Engineer: The target is an ErfK/YbiS/YcfS/YnhG family protein from Bacillota, with this sequence: MTRIEINRLMKKLTFYHQGQYYKTYPIAIGKPDTPTPLGEFSVYEKNPRPHQMLGTRWMAFTYQRHGIHGTFNPWTIGTAATAGCVRMYNEDVEELFPLTPIGTPVIIFEKEEKVKIPEHIGKEVYQVRPGDTVETIARRFRITPEQLIHFNKIKFPKYLHPGKLLVIPKFE

The starting minibinder is: DARLRRIFERALPVFERLRRGLRSYPEVAAIIADLVDFTRRVLASGDFSAEKRAEFDGFFDRLAAVGYTEQAVESGAFKLDQ

The two are predicted to dock like this:
Amino acid sequence: MTRIEINRLMKKLTFYHQGQYYKTYPIAIGKPDTPTPLGEFSVYEKNPRPHQMLGTRWMAFTYQRHGIHGTFNPWTIGTAATAGCVRMYNEDVEELFPLTPIGTPVIIFEKEEKVKIPEHIGKEVYQVRPGDTVETIARRFRITPEQLIHFNKIKFPKYLHPGKLLVIPKFE
Amino acid sequence: DARLRRIFERALPVFERLRRGLRSYPEVAAIIADLVDFTRRVLASGDFSAEKRAEFDGFFDRLAAVGYTEQAVESGAFKLDQ
Repeated sequence: MTRIEINRLMKKLTFYHQGQYYKTYPIAIGKPDTPTPLGEFSVYEKNPRPHQMLGTRWMAFTYQRHGIHGTFNPWTIGTAATAGCVRMYNEDVEELFPLTPIGTPVIIFEKEEKVKIPEHIGKEVYQVRPGDTVETIARRFRITPEQLIHFNKIKFPKYLHPGKLLVIPKFE
Repeated sequence: DARLRRIFERALPVFERLRRGLRSYPEVAAIIADLVDFTRRVLASGDFSAEKRAEFDGFFDRLAAVGYTEQAVESGAFKLDQ
């Protein structure tokens, strides 16, 4: 199922296209006194040329006019800076916009995810080779060592044995 | 750096259009005029420091303080002159 998941705590938007992990984007969310709402919503309106204040694309998900949109103030991405909307880099929302038909679920939650990927993302499996370390594997797959360790529950990273199967979380 | 310059370069013509389109809202238009002038000075000087970026962010706080927010513009509160 195509869907948008927003982790308000981590300030990240994860997109699933046709049931598979597509990409995770950094976002800005609402300030504490004007929070982005938690819950389950859907995209009910799309505007490819919104008011220029909203960057290059707009997708509404509440009747109070919260939306996912671009920005010409990109330094705020990754912070709690908005009046409740979800702000993205213009390039990111432009990528997302044609892939999110009206009715696309928007699921907004808070969860501390130091190294987690949502459980229904497609996962690559890698078999450890002689000479591999958590650091070299993480670099090869463009993830952090902490992500690899946490996702696979590795208790003793320095004793990573050849032949062990690791699940590689997919990020962009 | 070149990436930072590009961000301001892409933003400037948008702010110029907003200044012209919002003349009917003088408080908002005045803040946008200051933002246009600031952006031009940053581009001319090449100073993309954290201090200049923080000043840039401050204009958006000023806009919010006079009611110019994402929700307000989407509800139709600030119509652009055409």

Analyst: All structures and outcomes here are computed, not measured, with each effect judged by comparing predicted interfaces.

Engineer: What does R10Q+D57T+E74A do to the binder?

Analyst: Binder R10 forms a salt bridge with target E91, and D57 rests against target W75. Binder E74 touches the target's L54 and W58 and makes a backbone hydrogen bond to its R65. By the model, the mutant is far less likely to bind, so the start remains the parent. No reliable pose emerges, and the three mutations' effects cannot be separated.

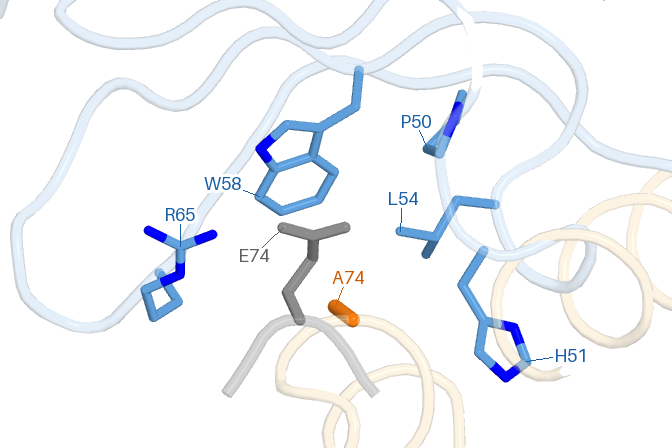
E74A laid onto the parent's pose, with the old side chain gray, the new one orange, and target residues including L54, W58 and R65 blue. Only one of the repeated predictions is pictured each time, with dashes for its possible hydrogen bonds; the text follows the consensus of the predictions, so the two can differ.

Engineer: What about I32Y, in helix 2?

Analyst: The isoleucine has no steady contact with the target. The predicted chance of binding is about the same, and the parent stays. Tyrosine only grazes target M53, probably too lightly to matter.

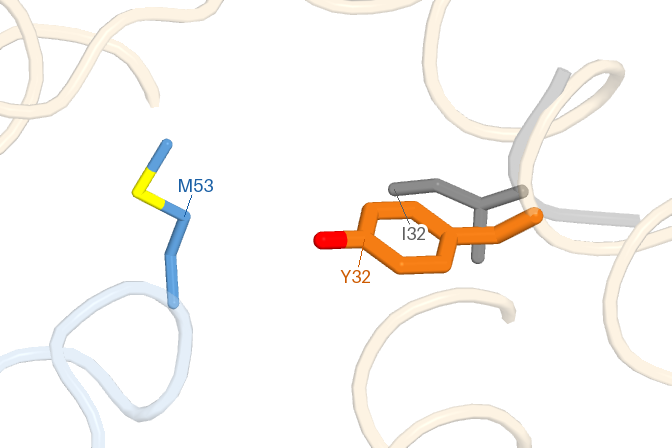
I32Y beside target M53.

Engineer: And F60Y+E70F?

Analyst: F60, in helix 3, lies against target N73. Loop residue E70 touches target L54 and H69 and pairs with target R87. Binding becomes far less likely in the model, which cannot place the mutant with confidence, so both mutations are dropped. Phenylalanine cannot form that salt bridge, a plausible cost, though the added hydroxyl at 60 may also contribute.

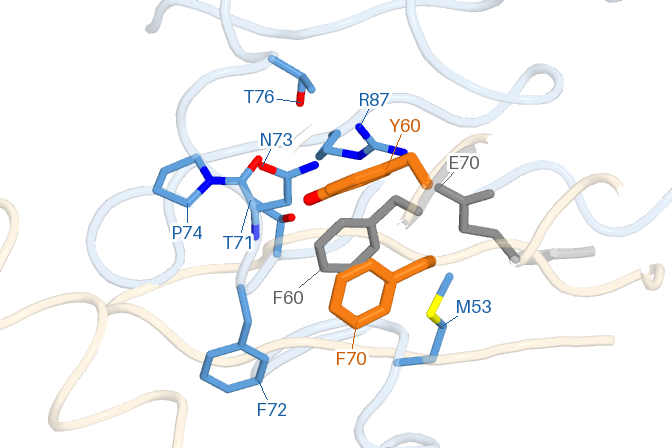
F60Y+E70F laid onto the parent's pose, near target M53, F72, N73 and R87.

Engineer: How does F56Y+Q71R+L80A fare?

Analyst: F56, in helix 3, sits against target W75. In the binder's loop, Q71 brushes target A83 and L80 contacts target H51. The model finds this mutant more likely to bind, and it becomes the parent. Y56 keeps the tryptophan contact and hydrogen-bonds to the backbone of target F72, R71 skims target Q64 and A83, and A80 has no steady partner. The new hydrogen bond may help, but this comparison does not isolate it.

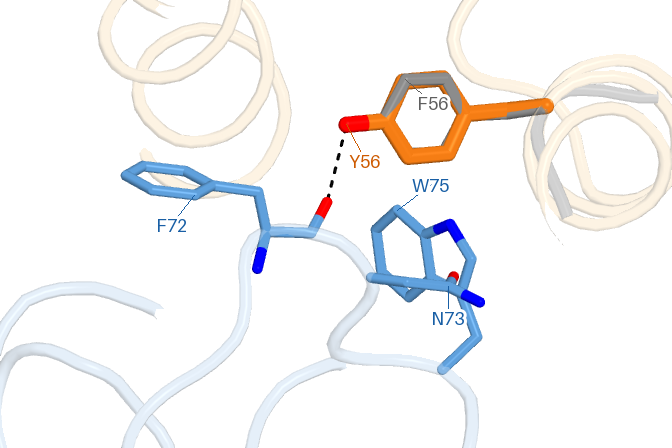
F56Y with target F72, N73 and W75, the old binder laid onto the new pose.

Engineer: What happens with L4F+F78M?

Analyst: L4, in helix 1, leans on target W75, while loop residue F78 just reaches target H51. This pair is predicted to be less likely to bind and is not kept. F4 retains its contact and adds target H161, but M78 has no steady contact. Binder R71 gains target H66, while binder E74 comes near target E45, where repulsion may offset the added packing.

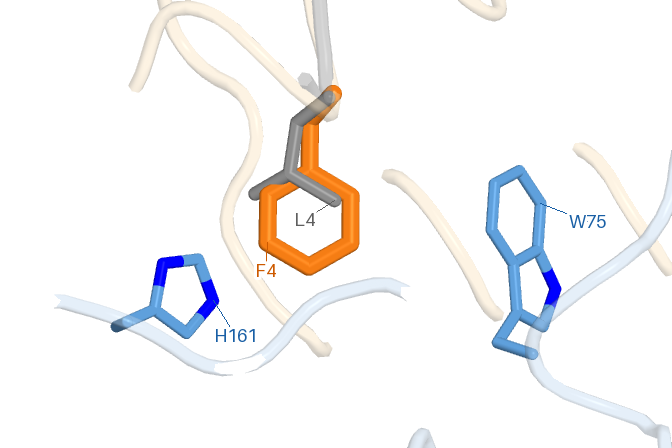
L4F with target W75 and H161, the old binder laid onto the new pose.

Engineer: What does Y56F do alone?

Analyst: Y56 touches target W75 and hydrogen-bonds to the backbone of target F72. Removing its hydroxyl makes binding less likely, by the model, so tyrosine stays. Phenylalanine contacts both target residues but cannot make the bond, suggesting that the hydroxyl helps in this parent.

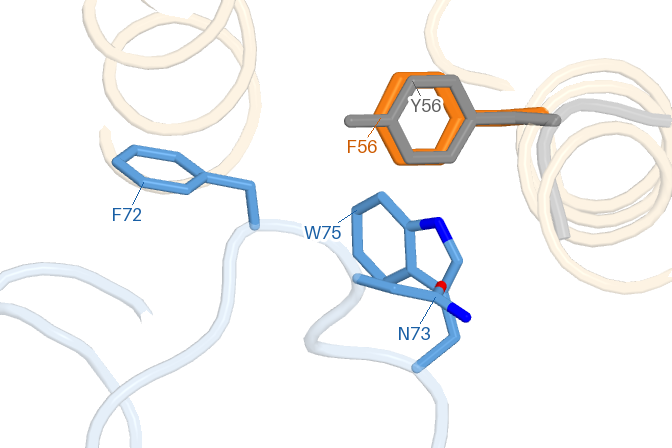
Y56F beside target F72, N73 and W75.

Engineer: And V73Q, in the binder's loop?

Analyst: Valine nestles against target H51, M53 and L54. The mutant comes out more likely to bind in the prediction, and Q73 is carried forward. It contacts target Q52, M53 and L54 and hydrogen-bonds to the M53 backbone. Binder F15, L18 and I32 also gain contact with that methionine, although binder F60 loses it. The amide probably anchors this target loop in a way valine cannot.

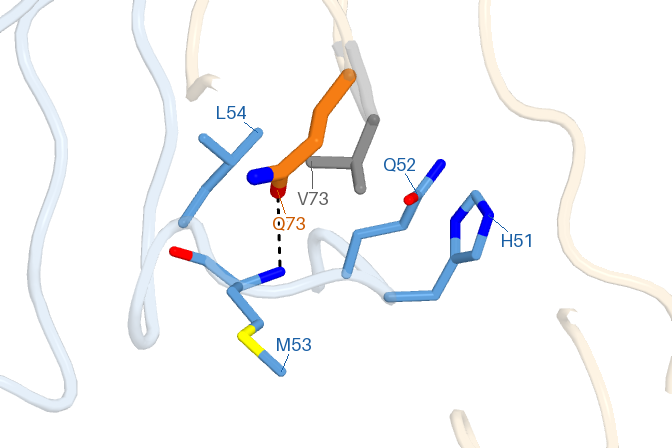
V73Q among target H51, Q52, M53 and L54.

Engineer: What about A11L, in helix 1?

Analyst: Alanine sits against target F72. With leucine, modelled binding is far less likely, so A11 stays. Leucine still touches that ring, but binder I7 loses target W75 and binder R10 loses a salt bridge to target E94, while other contacts form. The larger side chain may keep the helix from seating closely.

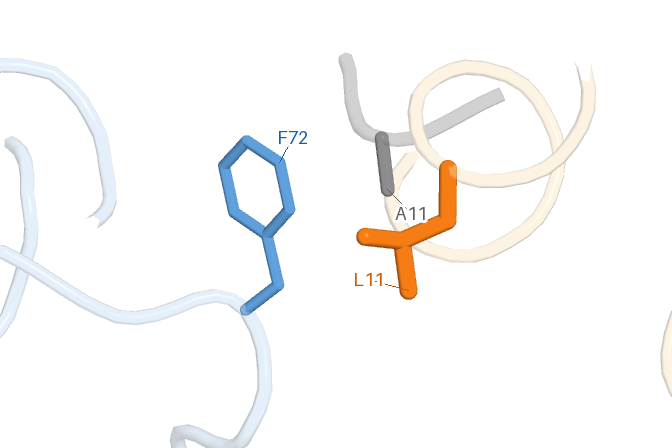
A11L beside target F72.

Engineer: How about L63W, in helix 3?

Analyst: L63 touches target M53 in the parent. The model rates the mutant far less likely to bind, and it is discarded. There is no dependable pose to inspect, but tryptophan may be too bulky for the space around the methionine.

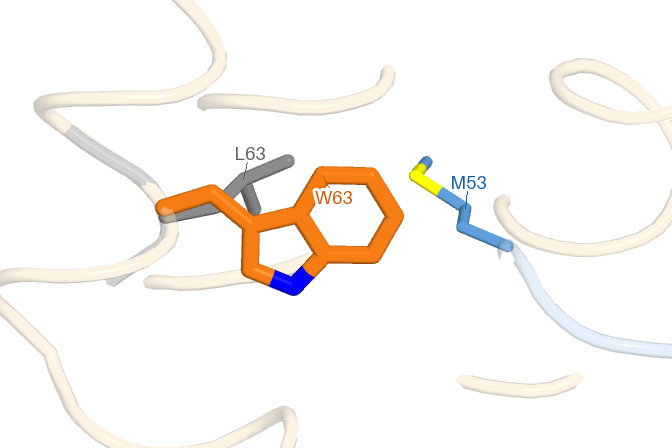
L63W laid onto the parent's pose, beside target M53.

Engineer: And F78Q?

Analyst: F78 hydrogen-bonds through its backbone to target Q52. Predicted binding is far less likely, with no trustworthy placement, and the parent stands. Glutamine has the same backbone, so that contact does not explain the result. Perhaps the ring helps shape the binder's loop.

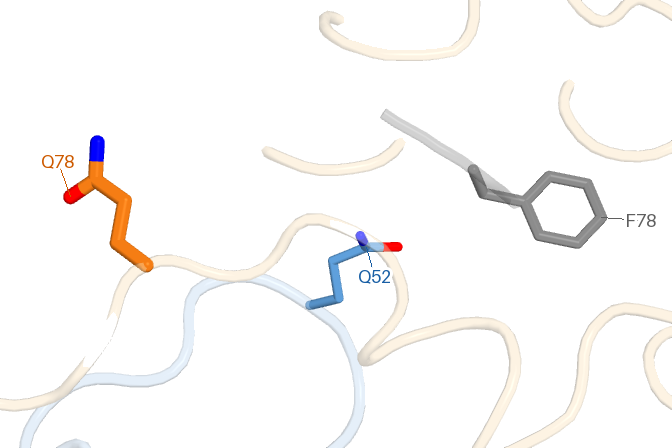
F78Q laid onto the parent's pose, beside target Q52.

Engineer: What comes of R53W+R71T?

Analyst: R53, in helix 3, lies along target W75. R71 touches target H66 and hydrogen-bonds to the backbone of target Q64. Together the mutations leave the design far less likely to bind, by the model, and neither is kept. The pose shifts: W53 meets target P74 and W75, T71 meets target A83, and binder L4 and I7 both lose target W75. The new tryptophan may displace helix 1, though its effect is not isolated.

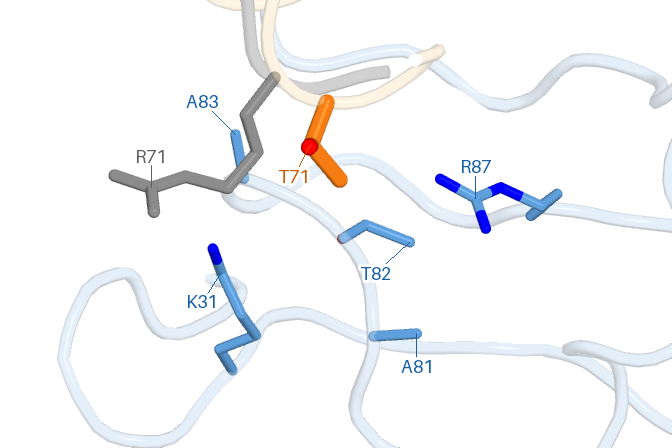
R71T near target T82, A83 and R87, the old binder laid onto the new pose.

Engineer: And R53P+Q73I?

Analyst: R53 contacts target W75, and Q73 spans target Q52 to L54, bonding to the M53 backbone. The model makes this mutant less likely to bind, so the parent is unchanged. P53 touches target W75 and Y159, while I73 touches target H51 and M53 without the hydrogen bond. Binder I32 and L63 also lose the methionine. Either the missing amide or proline's strain on the helix could be responsible.

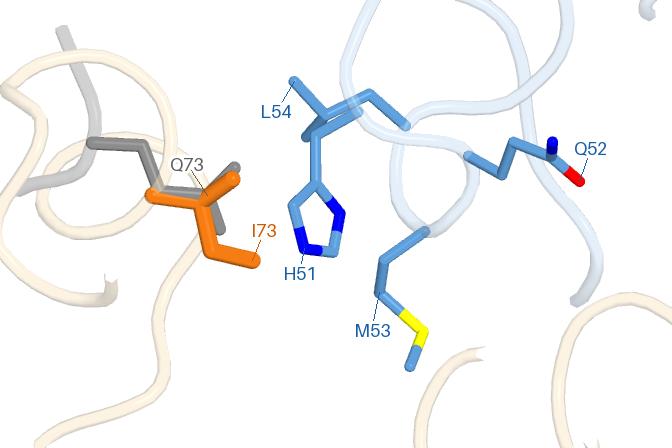
Q73I among target H51, Q52, M53 and L54.

Engineer: What does R10M+F60L+F78L do?

Analyst: R10 forms salt bridges with target E91 and E94, F60 touches target N73, and the F78 backbone bonds to target Q52. The trio is far less likely to bind in the model and is set aside. M10 now meets target F72, L60 meets target M53, and L78 has no steady partner. Lost charge pairing and a looser loop are both plausible causes.

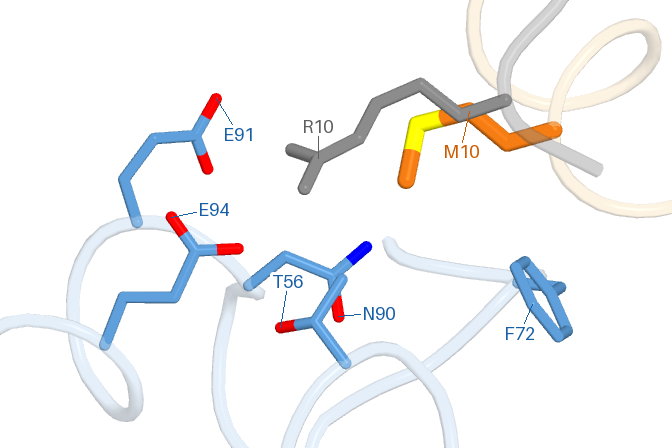
R10M near target F72, E91 and E94.

Engineer: What about Y56F+A80L?

Analyst: Y56 contacts target F72, N73 and W75, with its hydrogen bond to the F72 backbone, and A80 touches target Q52. Binding is more likely, by the model, making this the new parent. F56 keeps all three neighbours without the bond, and L80 rests on target Q52. Binder F60 regains target M53, and binder D61 pairs with target K31. Since Y56F alone was unfavorable earlier, either the larger leucine compensates or the hydroxyl matters less with Q73 present.

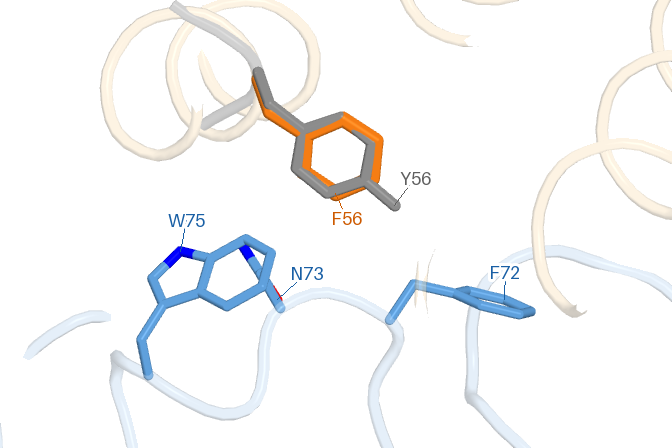
Y56F with target F72, N73 and W75, the old binder laid onto the new pose.

Engineer: How does R71G compare?

Analyst: R71 lies against target R65 and H66 and bonds to the backbone of target Q64. The model finds the mutant about as likely to bind, and the parent is retained. Glycine only skims target W58, R65 and C85, so the arginine's contacts apparently add little.

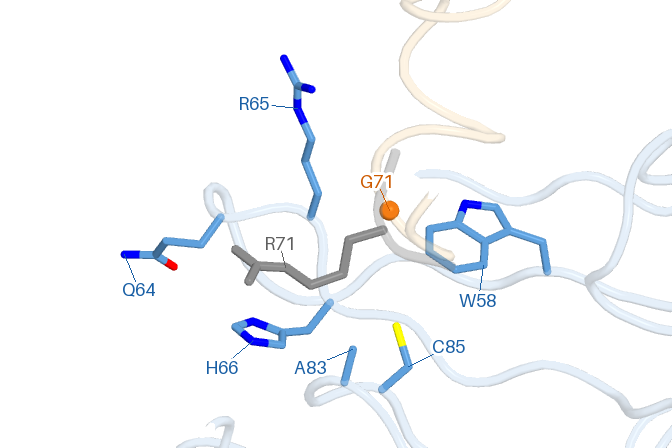
R71G near target W58, Q64, R65, H66 and C85.

Engineer: And Q73V?

Analyst: Q73 touches target Q52, M53 and L54 and bonds to the M53 backbone. Valine makes predicted binding far less likely, so glutamine stays. V73 contacts target H51, M53 and L54, but the hydrogen bond disappears, and binder F15 and L18 lose the methionine. This supports the idea that the amide organizes the surrounding packing.

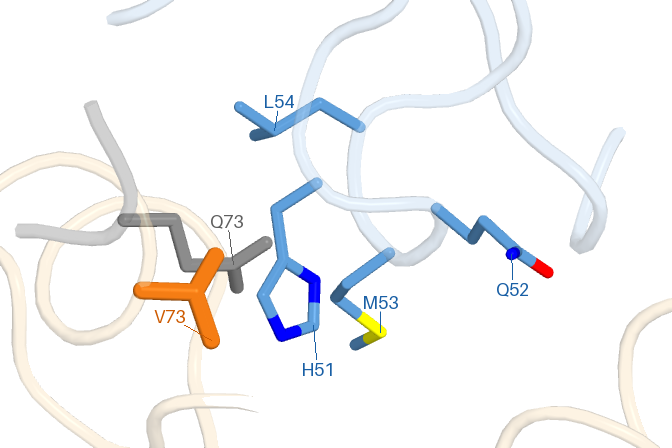
Q73V among target H51, Q52, M53 and L54.

Engineer: Which design is best overall?

Analyst: The parent produced by Y56F+A80L, which the model finds far more likely to bind than the start, with a confident interface. Its net difference from the start is Q71R+V73Q: DARLRRIFERALPVFERLRRGLRSYPEVAAIIADLVDFTRRVLASGDFSAEKRAEFDGFFDRLAAVGYTERAQESGAFKLDQ

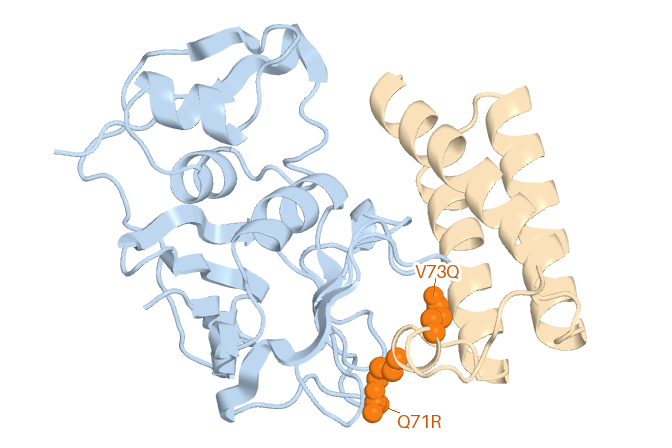
The final complex, with the target pale blue, the binder pale orange, and side chains that differ from the start as orange spheres.

Engineer: What does this target want from a binder?

Analyst: The predictions most clearly favor glutamine at binder position 73, bonding to the backbone of target M53, with hydrophobic binder residues F15, L18, I32, F60 and L63 around that methionine. A second patch, target F72 to W75, is covered by binder L4, I7, F8, a small A11 and an aromatic ring at 56, whose hydroxyl is dispensable in the best design.

They also favor keeping binder F78 and, less certainly, the charged R10, R53, D57, E70 and E74, which change only alongside other mutations. Binder position 71 tolerates glycine, and 32 tolerates tyrosine in the starting design. The predictions argue against extra bulk at 11 or 63, glutamine at 78, and a branched hydrophobic side chain in place of the amide at 73.